Side-chain swaps in a minibinder against a Hymenobacter DUF6438 protein

The starting design was a helical minibinder of 65 residues, modeled with its third helix against loops and strands of a DUF6438 domain-containing protein from Hymenobacter. All structures and binding outcomes described here were computed, not measured.

Target sequence: MRLLSLLLPLLLACSAQAQQPARPKATPPAHAKPKPSKAAVASKPAPAAQPVITLERTPCFGRCPHYKAYIFPDGRVQYEGFRYAPMEGQAESRLPPAMVQKMLQQAKSIGFQQLKSEYTGDISDLPSTILTIRYGATTKTVKAEQGTPAALQELLTFVTTEVESNVGTSVR

Starting binder: DELFEEQLREVLRIMKTPRFREEGWSAENVIYHLVHKLKMKDLSPKEKDYYYKRLKEEVKRRVSQ

Computed backbone of the complex, before any changes:
Amino acid sequence: MRLLSLLLPLLLACSAQAQQPARPKATPPAHAKPKPSKAAVASKPAPAAQPVITLERTPCFGRCPHYKAYIFPDGRVQYEGFRYAPMEGQAESRLPPAMVQKMLQQAKSIGFQQLKSEYTGDISDLPSTILTIRYGATTKTVKAEQGTPAALQELLTFVTTEVESNVGTSVR
Amino acid sequence: DELFEEQLREVLRIMKTPRFREEGWSAENVIYHLVHKLKMKDLSPKEKDYYYKRLKEEVKRRVSQ
């Protein structure tokens, strides 16, 4: 009778309320896993976690494209378009990595990191182009709206042209 | 709602300027710019959608009076 009590209290556990060891899980059939292993579809390595270039074009009182683009060192572009943008909604596209390096080289050649944070004025109907470049742990952001230096305008035209033409061809 | 009344006054003021007609602007685009670039740009997406729609409706109502 003492043995039966010990076997029965194994449901409750010794001097504690513990009922029992964990049941082995070797029993449950995985028939609810009717799918093939999906590990075989991981075809691309994960890209770098941080963009190196961020571009935004703001609205204006007219027909100005409104969008954001995040450009990664490997050439991946994450894009969100709004009113008058080349595409509305979210998209992902890719620039050649060499093109991203050309953008960074041109930014370096004009001293982008030492530019003013803003080139703005008192005209409220104008769009802004906002460019952010990552320099390791820090970033430099420049907002160009009015009084933009010629070299900065050339860089902004280069970046916006490549992003806008690329987004339109990558989304189907 | 002070923000709404302020922005409504600004839209109506801009619509009366010579530049509004000369540049071919629309009330809708002026409102969109105010909501998304100017004083309302830091509001949540839901709040921006609310003010955009509300401003459009009120401007339409006042123009049709």
């Amino acid at each position: 009778m003492r043995l039966l009590s010990l076997l029965l209290p194994l449901l409750l556990a010794c001097s504690a309320q513990a009922q029992q060891p964990a049941r082995p899980k070797a029993t449950p059939p995985a028939h609810a896993k009717p799918k093939p292993s999906k590990a075989a579809v991981a075809s691309k390595p994960a890209p770098a976690a941080q963009p190196v270039i961020t571009l935004e074009r703001t609205p204006c009182f007219g027909r100005c494209p409104h969008y954001k683009a995040y450009i990664f060192p490997d050439g991946r572009v994450q894009y969100e378009g709004f009113r008058y943008a080349p595409m509305e909604g979210q998209a992902e596209s890719r620039l050649p990595p060499a093109m991203v390096q050309k953008m960074l080289q041109q930014a370096k050649s004009i001293g982008f990191q030492q530019l003013k944070s803003e080139y703005t004025g008192d005209i409220s109907d104008l769009p802004s182009t906002i460019l952010t470049i990552r320099y390791g742990a820090t970033t430099k952001t420049v907002k160009a709206e009015q009084g933009t230096p010629a070299a900065l305008q050339e860089l902004l035209t280069f970046v916006t042209t490549e992003v806008e033409s690329n987004v339109g061809t990558s989304v189907r | 709602d002070e923000l709404f009344e302020e922005q409504l006054r600004e839209v109506l003021r801009i619509m009366k300027t010579p530049r509004f007609r000369e540049e071919g602007w629309s009330a809708e685009n002026v409102i969109y710019h105010l909501v998304h670039k100017l004083k309302m740009k830091d509001l949540s997406p839901k709040e921006k959608d609310y003010y955009y729609k509300r401003l459009k409706e009120e401007v339409k109502r006042r123009v049709s009076q």

The binder's Ile14, Trp25, Val30 and His33 gathered around target Phe61, with His33 also hydrogen bonding to the backbone of target Pro59, Cys60 and Ser124. Binder Glu28, Asn29, Tyr32 and His36 lay along a patch formed by the target's His66, Arg83 and Tyr84. Binder Arg19 and Lys37 made salt bridges with target Asp125 and Glu145, respectively.

The first variant, with lysine in place of the binder's Asn29, had much lower predicted affinity than the start and was set aside. Asn29 had hydrogen bonded to target Arg83 and Tyr84, whereas the variant could not be placed with confidence. A long, positive side chain probably sat poorly beside the arginine.

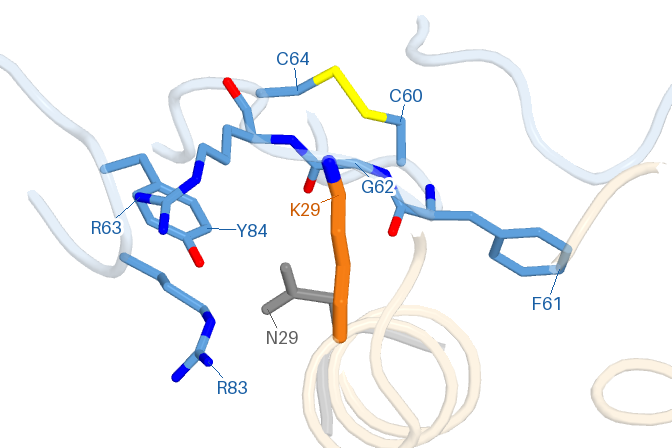
Lysine (orange) in place of Asn29 (gray), overlaid on the earlier pose near target Arg83 and Tyr84 (blue). Throughout, dashed lines are the polar contacts of just the one model drawn; only those that persist from model to model count as bonds in the text.

Valine in place of Ile14, phenylalanine in place of both His33 and Tyr52, and glycine in place of Ser64 greatly strengthened the predicted association, giving a new running best. Val14 still touched target Phe61. Phe33 gave up the histidine's hydrogen bonds but packed against target Pro59, Cys60, Phe61, Ser124 and Asp125. Binder Lys37 lost its packing on target Pro127 and Ser128 and moved away from the like-charged Lys143. Position 52 only grazed the target, and 64 made no steady contact. A nonpolar ring at 33 plausibly suited the site, but no swap was tested alone.

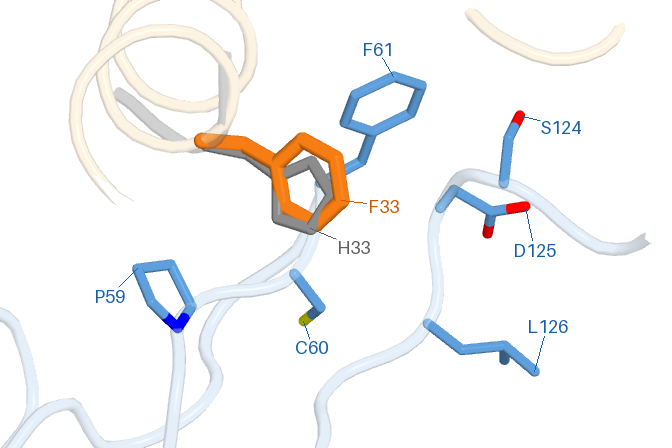
Phenylalanine in place of His33, beside target Pro59, Cys60, Phe61, Ser124 and Asp125.

For tyrosine in place of Trp25, isoleucine in place of Asn29, leucine in place of Phe33 and threonine in place of His36, the prediction was a large loss. No reliable pose emerged. Smaller side chains may have covered target Phe61 and His66 less well, and isoleucine could not supply Asn29's hydrogen bonds.

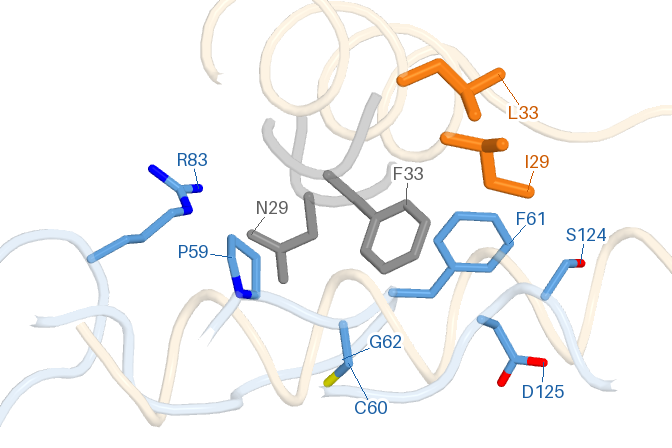
Leucine in place of Phe33 and isoleucine in place of Asn29, overlaid on the earlier pose near target Phe61 and Arg83.

With phenylalanine in place of Val14 and serine in place of Arg19, the binder was predicted to hold the target much less firmly. Its position was uncertain, but the new ring may have crowded target Phe61, and serine could not form Arg19's salt bridge with target Asp125.

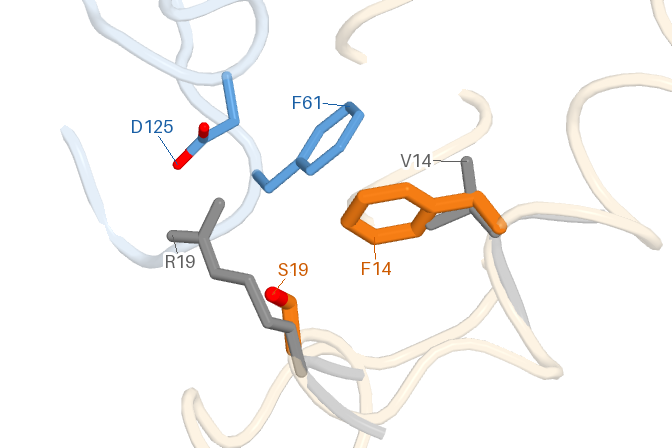
Phenylalanine in place of Val14 and serine in place of Arg19, overlaid on the earlier pose by target Phe61 and Asp125.

The variant with aspartate in place of Asn29 had predicted affinity similar to the running best and was not kept. Aspartate preserved the contacts with target Tyr84 and turned the hydrogen bond to Arg83 into a salt bridge. The cost of stripping water from a charge may have offset the attraction.

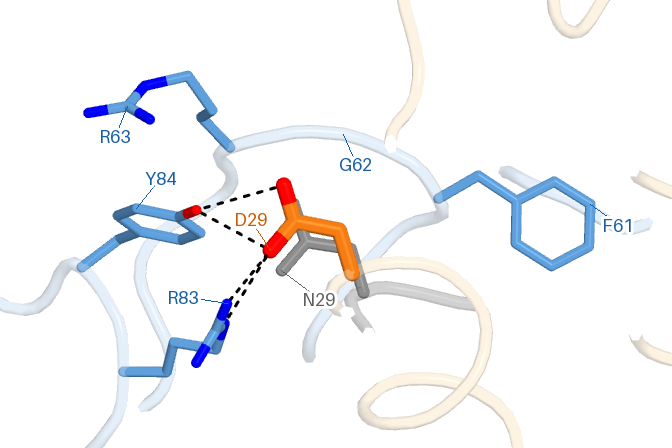
Aspartate in place of Asn29, near target Arg83 and Tyr84.

Aspartate in place of Asn29, together with threonine in place of Val63, strengthened the predicted association, and both were carried forward. Asp29 again engaged target Arg83 and Tyr84. Since it had been neutral alone, the difference pointed to Thr63 or the combination. Neither residue at 63 touched the target steadily, so the contacts left the gain unexplained.

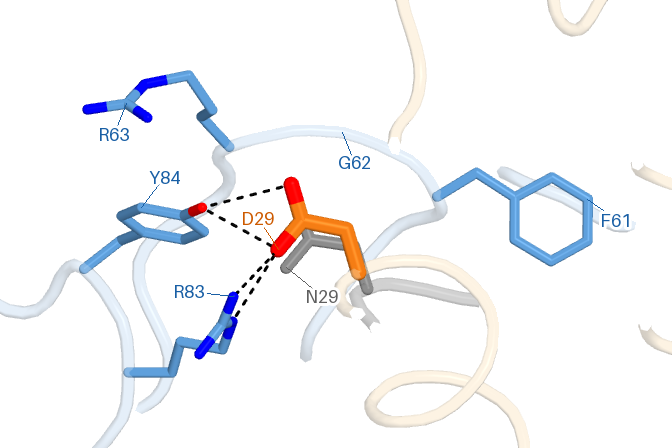
Aspartate in place of Asn29 in the two-swap variant, beside target Arg83 and Tyr84.

The computed result for tyrosine in place of Val14, asparagine in place of Arg19, valine in place of Asp29 and leucine in place of Lys37 was a heavy loss. The model settled on no convincing complex. The swaps removed charged partners of target Asp125, Arg83 and Glu145 and added bulk beside Phe61, any of which could have mattered.

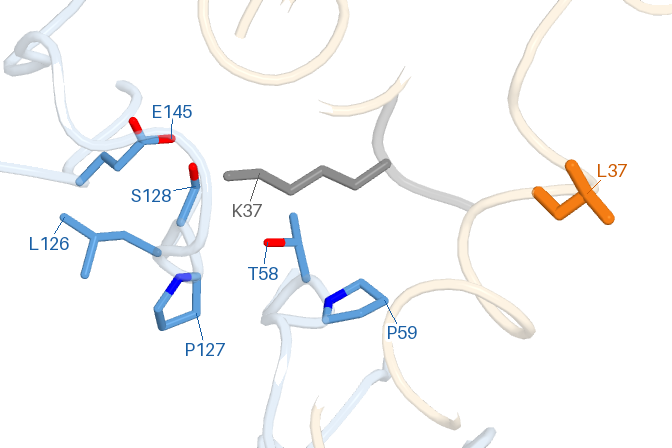
Leucine in place of Lys37, overlaid on the earlier pose near target Thr58, Ser128 and Glu145.

With tyrosine in place of Val30 and tryptophan in place of Phe52, the modeled binder held the target far less firmly. Val30 had packed against target Phe61, while Phe52 had only brushed Arg83. The larger side chains may not have fitted, although the pose was too uncertain to show this.

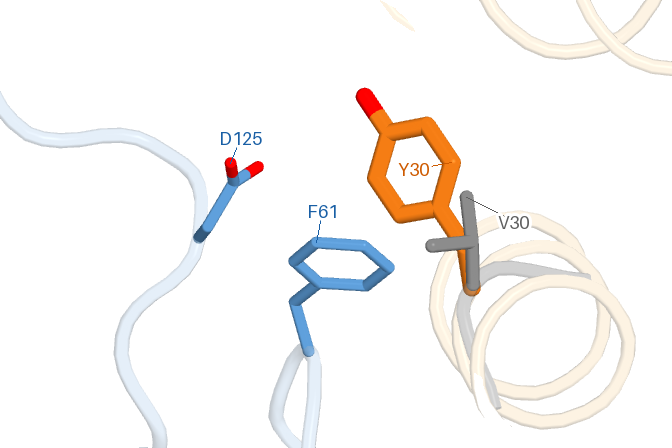
Tyrosine in place of Val30, with target Phe61 and Asp125.

The variant with asparagine in place of Arg19, tryptophan in place of Glu28, methionine in place of Asp29 and serine in place of Phe33 had much lower predicted affinity. It found no dependable pose. It lacked the acids that had paired with target Arg83, the arginine facing Asp125 and the ring against Pro59 and Phe61, so no single cause could be assigned.

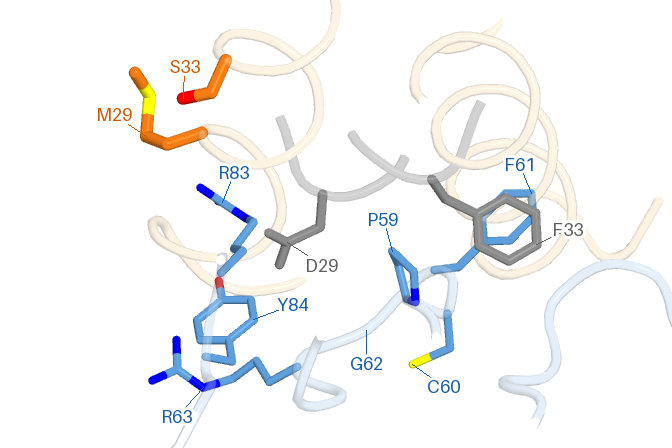
Serine in place of Phe33 and methionine in place of Asp29, overlaid on the earlier pose near target Pro59, Phe61 and Arg83.

Threonine in place of Val11 left the predicted association about the same and was not adopted. These similarly sized residues in the binder's first helix made no steady contact with the target.

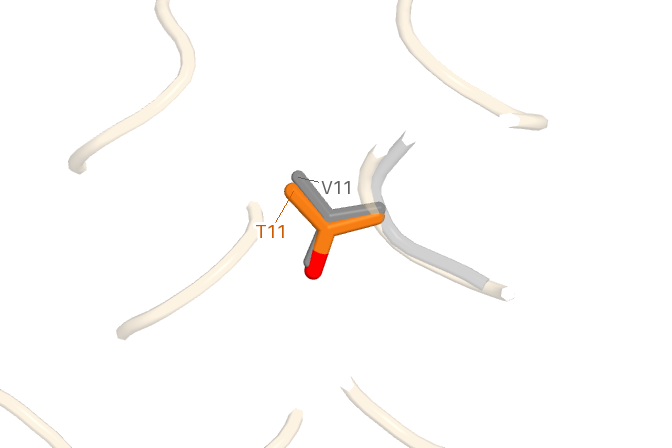
Threonine in place of Val11, with no target residue near enough to draw.

For asparagine in place of Trp25, the prediction was a large loss. The tryptophan had reached from a binder loop to pack against target Phe61 and Asp125, whereas asparagine only skimmed Phe61 and Gly62. This lone swap suggested that the position needed a broad packing surface.

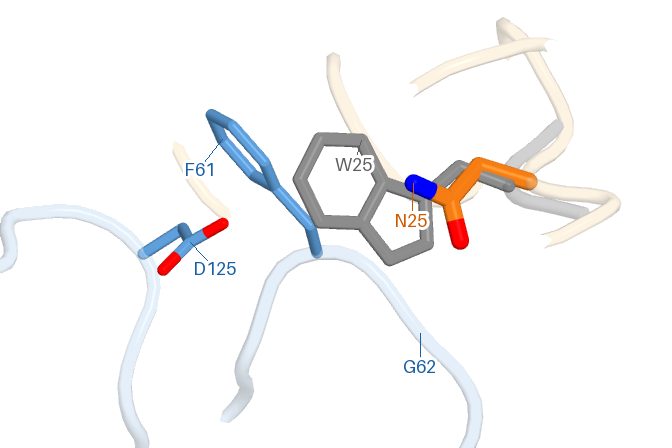
Asparagine in place of Trp25, near target Phe61, Gly62 and Asp125.

With proline in place of Val14, arginine in place of Glu28, phenylalanine in place of Tyr32 and asparagine in place of Phe33, the binder was expected to hold the target much less firmly. No trustworthy pose resulted. Proline could have disrupted the first helix, and arginine could have repelled target Arg83. The hydroxyl that had bonded to target His66 and the ring at binder position 33 were also gone.

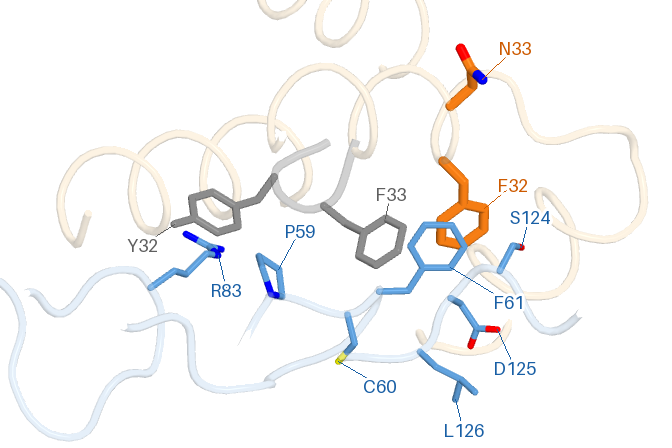
Asparagine in place of Phe33 and phenylalanine in place of Tyr32, overlaid on the earlier pose near target Pro59, Phe61 and Arg83.

The variant with alanine in place of Leu43 had higher predicted affinity and became the running best. Neither residue touched the target steadily, but nearby binder Lys41 gained a salt bridge with target Glu56. The smaller side chain may have let their shared loop settle differently.

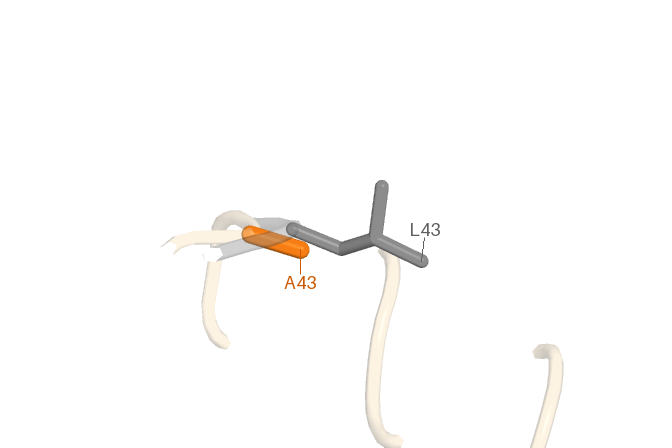
Alanine in place of Leu43, with no target residue within drawing distance.

Phenylalanine in place of Trp25 and histidine in place of Lys37 sharply weakened the predicted association. Phe25 still packed on target Phe61 and Asp125, and added Gly62. His37 touched target Thr58 and Pro59 but lost the lysine's bonds to Leu126, Ser128 and Glu145, while binder His36 slipped off target His66. The missing polar contacts offered a likely explanation, though the swaps were not separated.

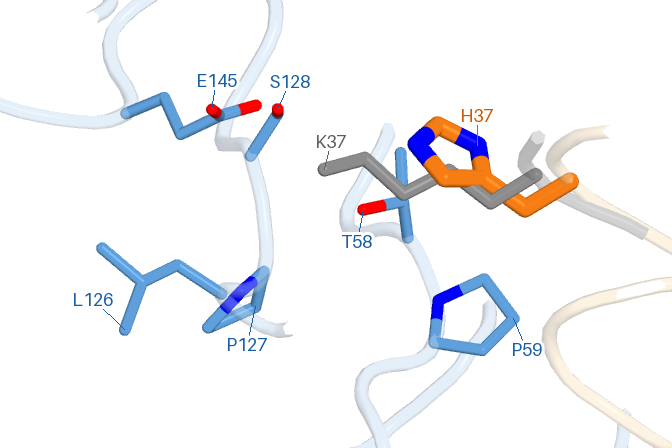
Histidine in place of Lys37, among target Thr58, Pro59, Ser128 and Glu145.

The computed outcome for histidine in place of Arg19 and glutamate in place of Lys41 was a steep loss. His19 made no lasting contact where arginine had paired with target Asp125, and Glu41 turned the salt bridge with target Glu56 into a meeting of like charges. Either could have been responsible.

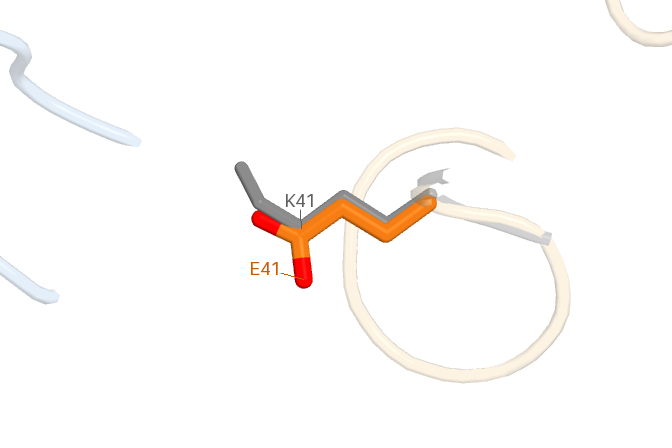
Glutamate in place of Lys41, with the old binder overlaid on the new pose and no target residue close enough to draw.

With leucine in place of Phe33, methionine in place of both Lys37 and Lys41, and histidine in place of Phe52, the binder was predicted to hold the target far less firmly. Its placement was unresolved. Methionine offered length without the charge that had paired with target Glu145 and Glu56, and leucine may have covered Pro59 and Phe61 less fully.

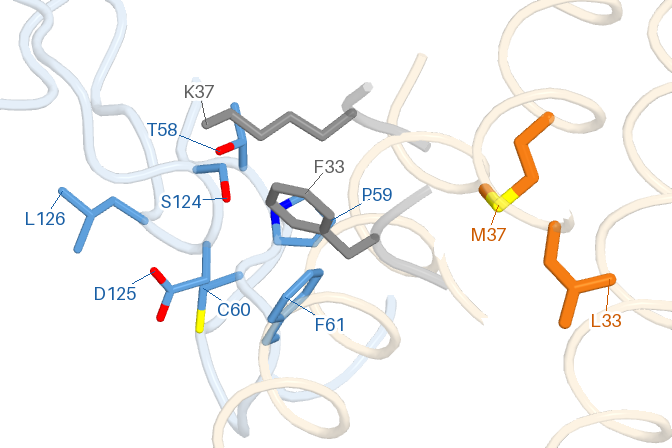
Leucine in place of Phe33 and methionine in place of Lys37, overlaid on the earlier pose near target Thr58, Pro59 and Phe61.

The variant with methionine in place of both Val14 and Glu28, tryptophan in place of Tyr32 and phenylalanine in place of Lys41 had much lower predicted affinity. It gave no credible pose. Charged partners of target Arg83 and Glu56 were removed, and larger side chains may have crowded Phe61 and His66.

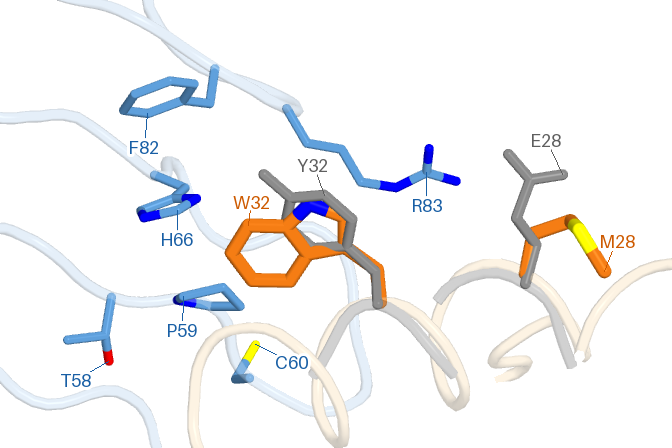
Tryptophan in place of Tyr32 and methionine in place of Glu28, overlaid on the earlier pose near target Pro59, His66 and Arg83.

Arginine in place of Lys37 greatly weakened the predicted association. It kept the bonds to target Leu126, Ser128 and Glu145 and added hydrogen bonds to Thr58 and the Pro59 backbone. However, it approached the positive target Lys143, and binder Lys41 lost its salt bridge with target Glu56. Those costs apparently outweighed the extra bonds.

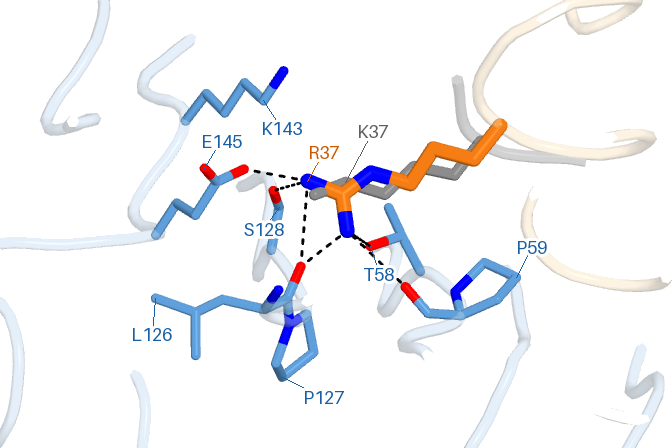
Arginine in place of Lys37, near target Thr58, Ser128, Lys143 and Glu145.

The best design overall was therefore the Ala43 variant, which also carried Val14, Asp29, Phe33, Phe52, Thr63 and Gly64. Its interface was confidently modeled, and its predicted binding was far better than the start's.

Final binder: DELFEEQLREVLRVMKTPRFREEGWSAEDVIYFLVHKLKMKDASPKEKDYYFKRLKEEVKRRTGQ

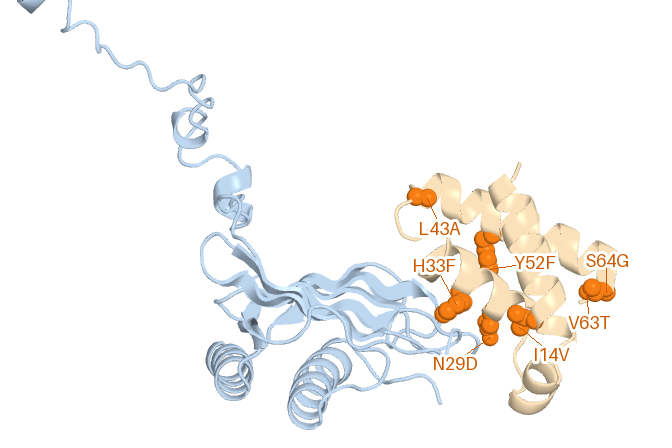
The final complex, with the target pale blue, the binder pale orange and side chains that differ from the start as orange spheres.

The predictions favored a nonpolar cluster around target Phe61, with tryptophan at binder position 25, phenylalanine at 33 and compact valines at 14 and 30. Around it, they favored aspartate or asparagine at 29 for target Arg83 and Tyr84, and lysine at 37 for Ser128 and Glu145. The best design also paired its Arg19, Glu28 and Lys41 with target Asp125, Arg83 and Glu56, respectively, and set its Tyr32 and His36 against target His66. Alanine at 43 appeared to help indirectly.

The clearest swaps to avoid, each tested alone, were asparagine at 25, lysine at 29 and arginine at 37. Extra bulk at 14 or 30, loss of the ring at 33 and removal of salt-bridging charges were also disfavored in the predictions, but only alongside other swaps, so their individual costs remained uncertain.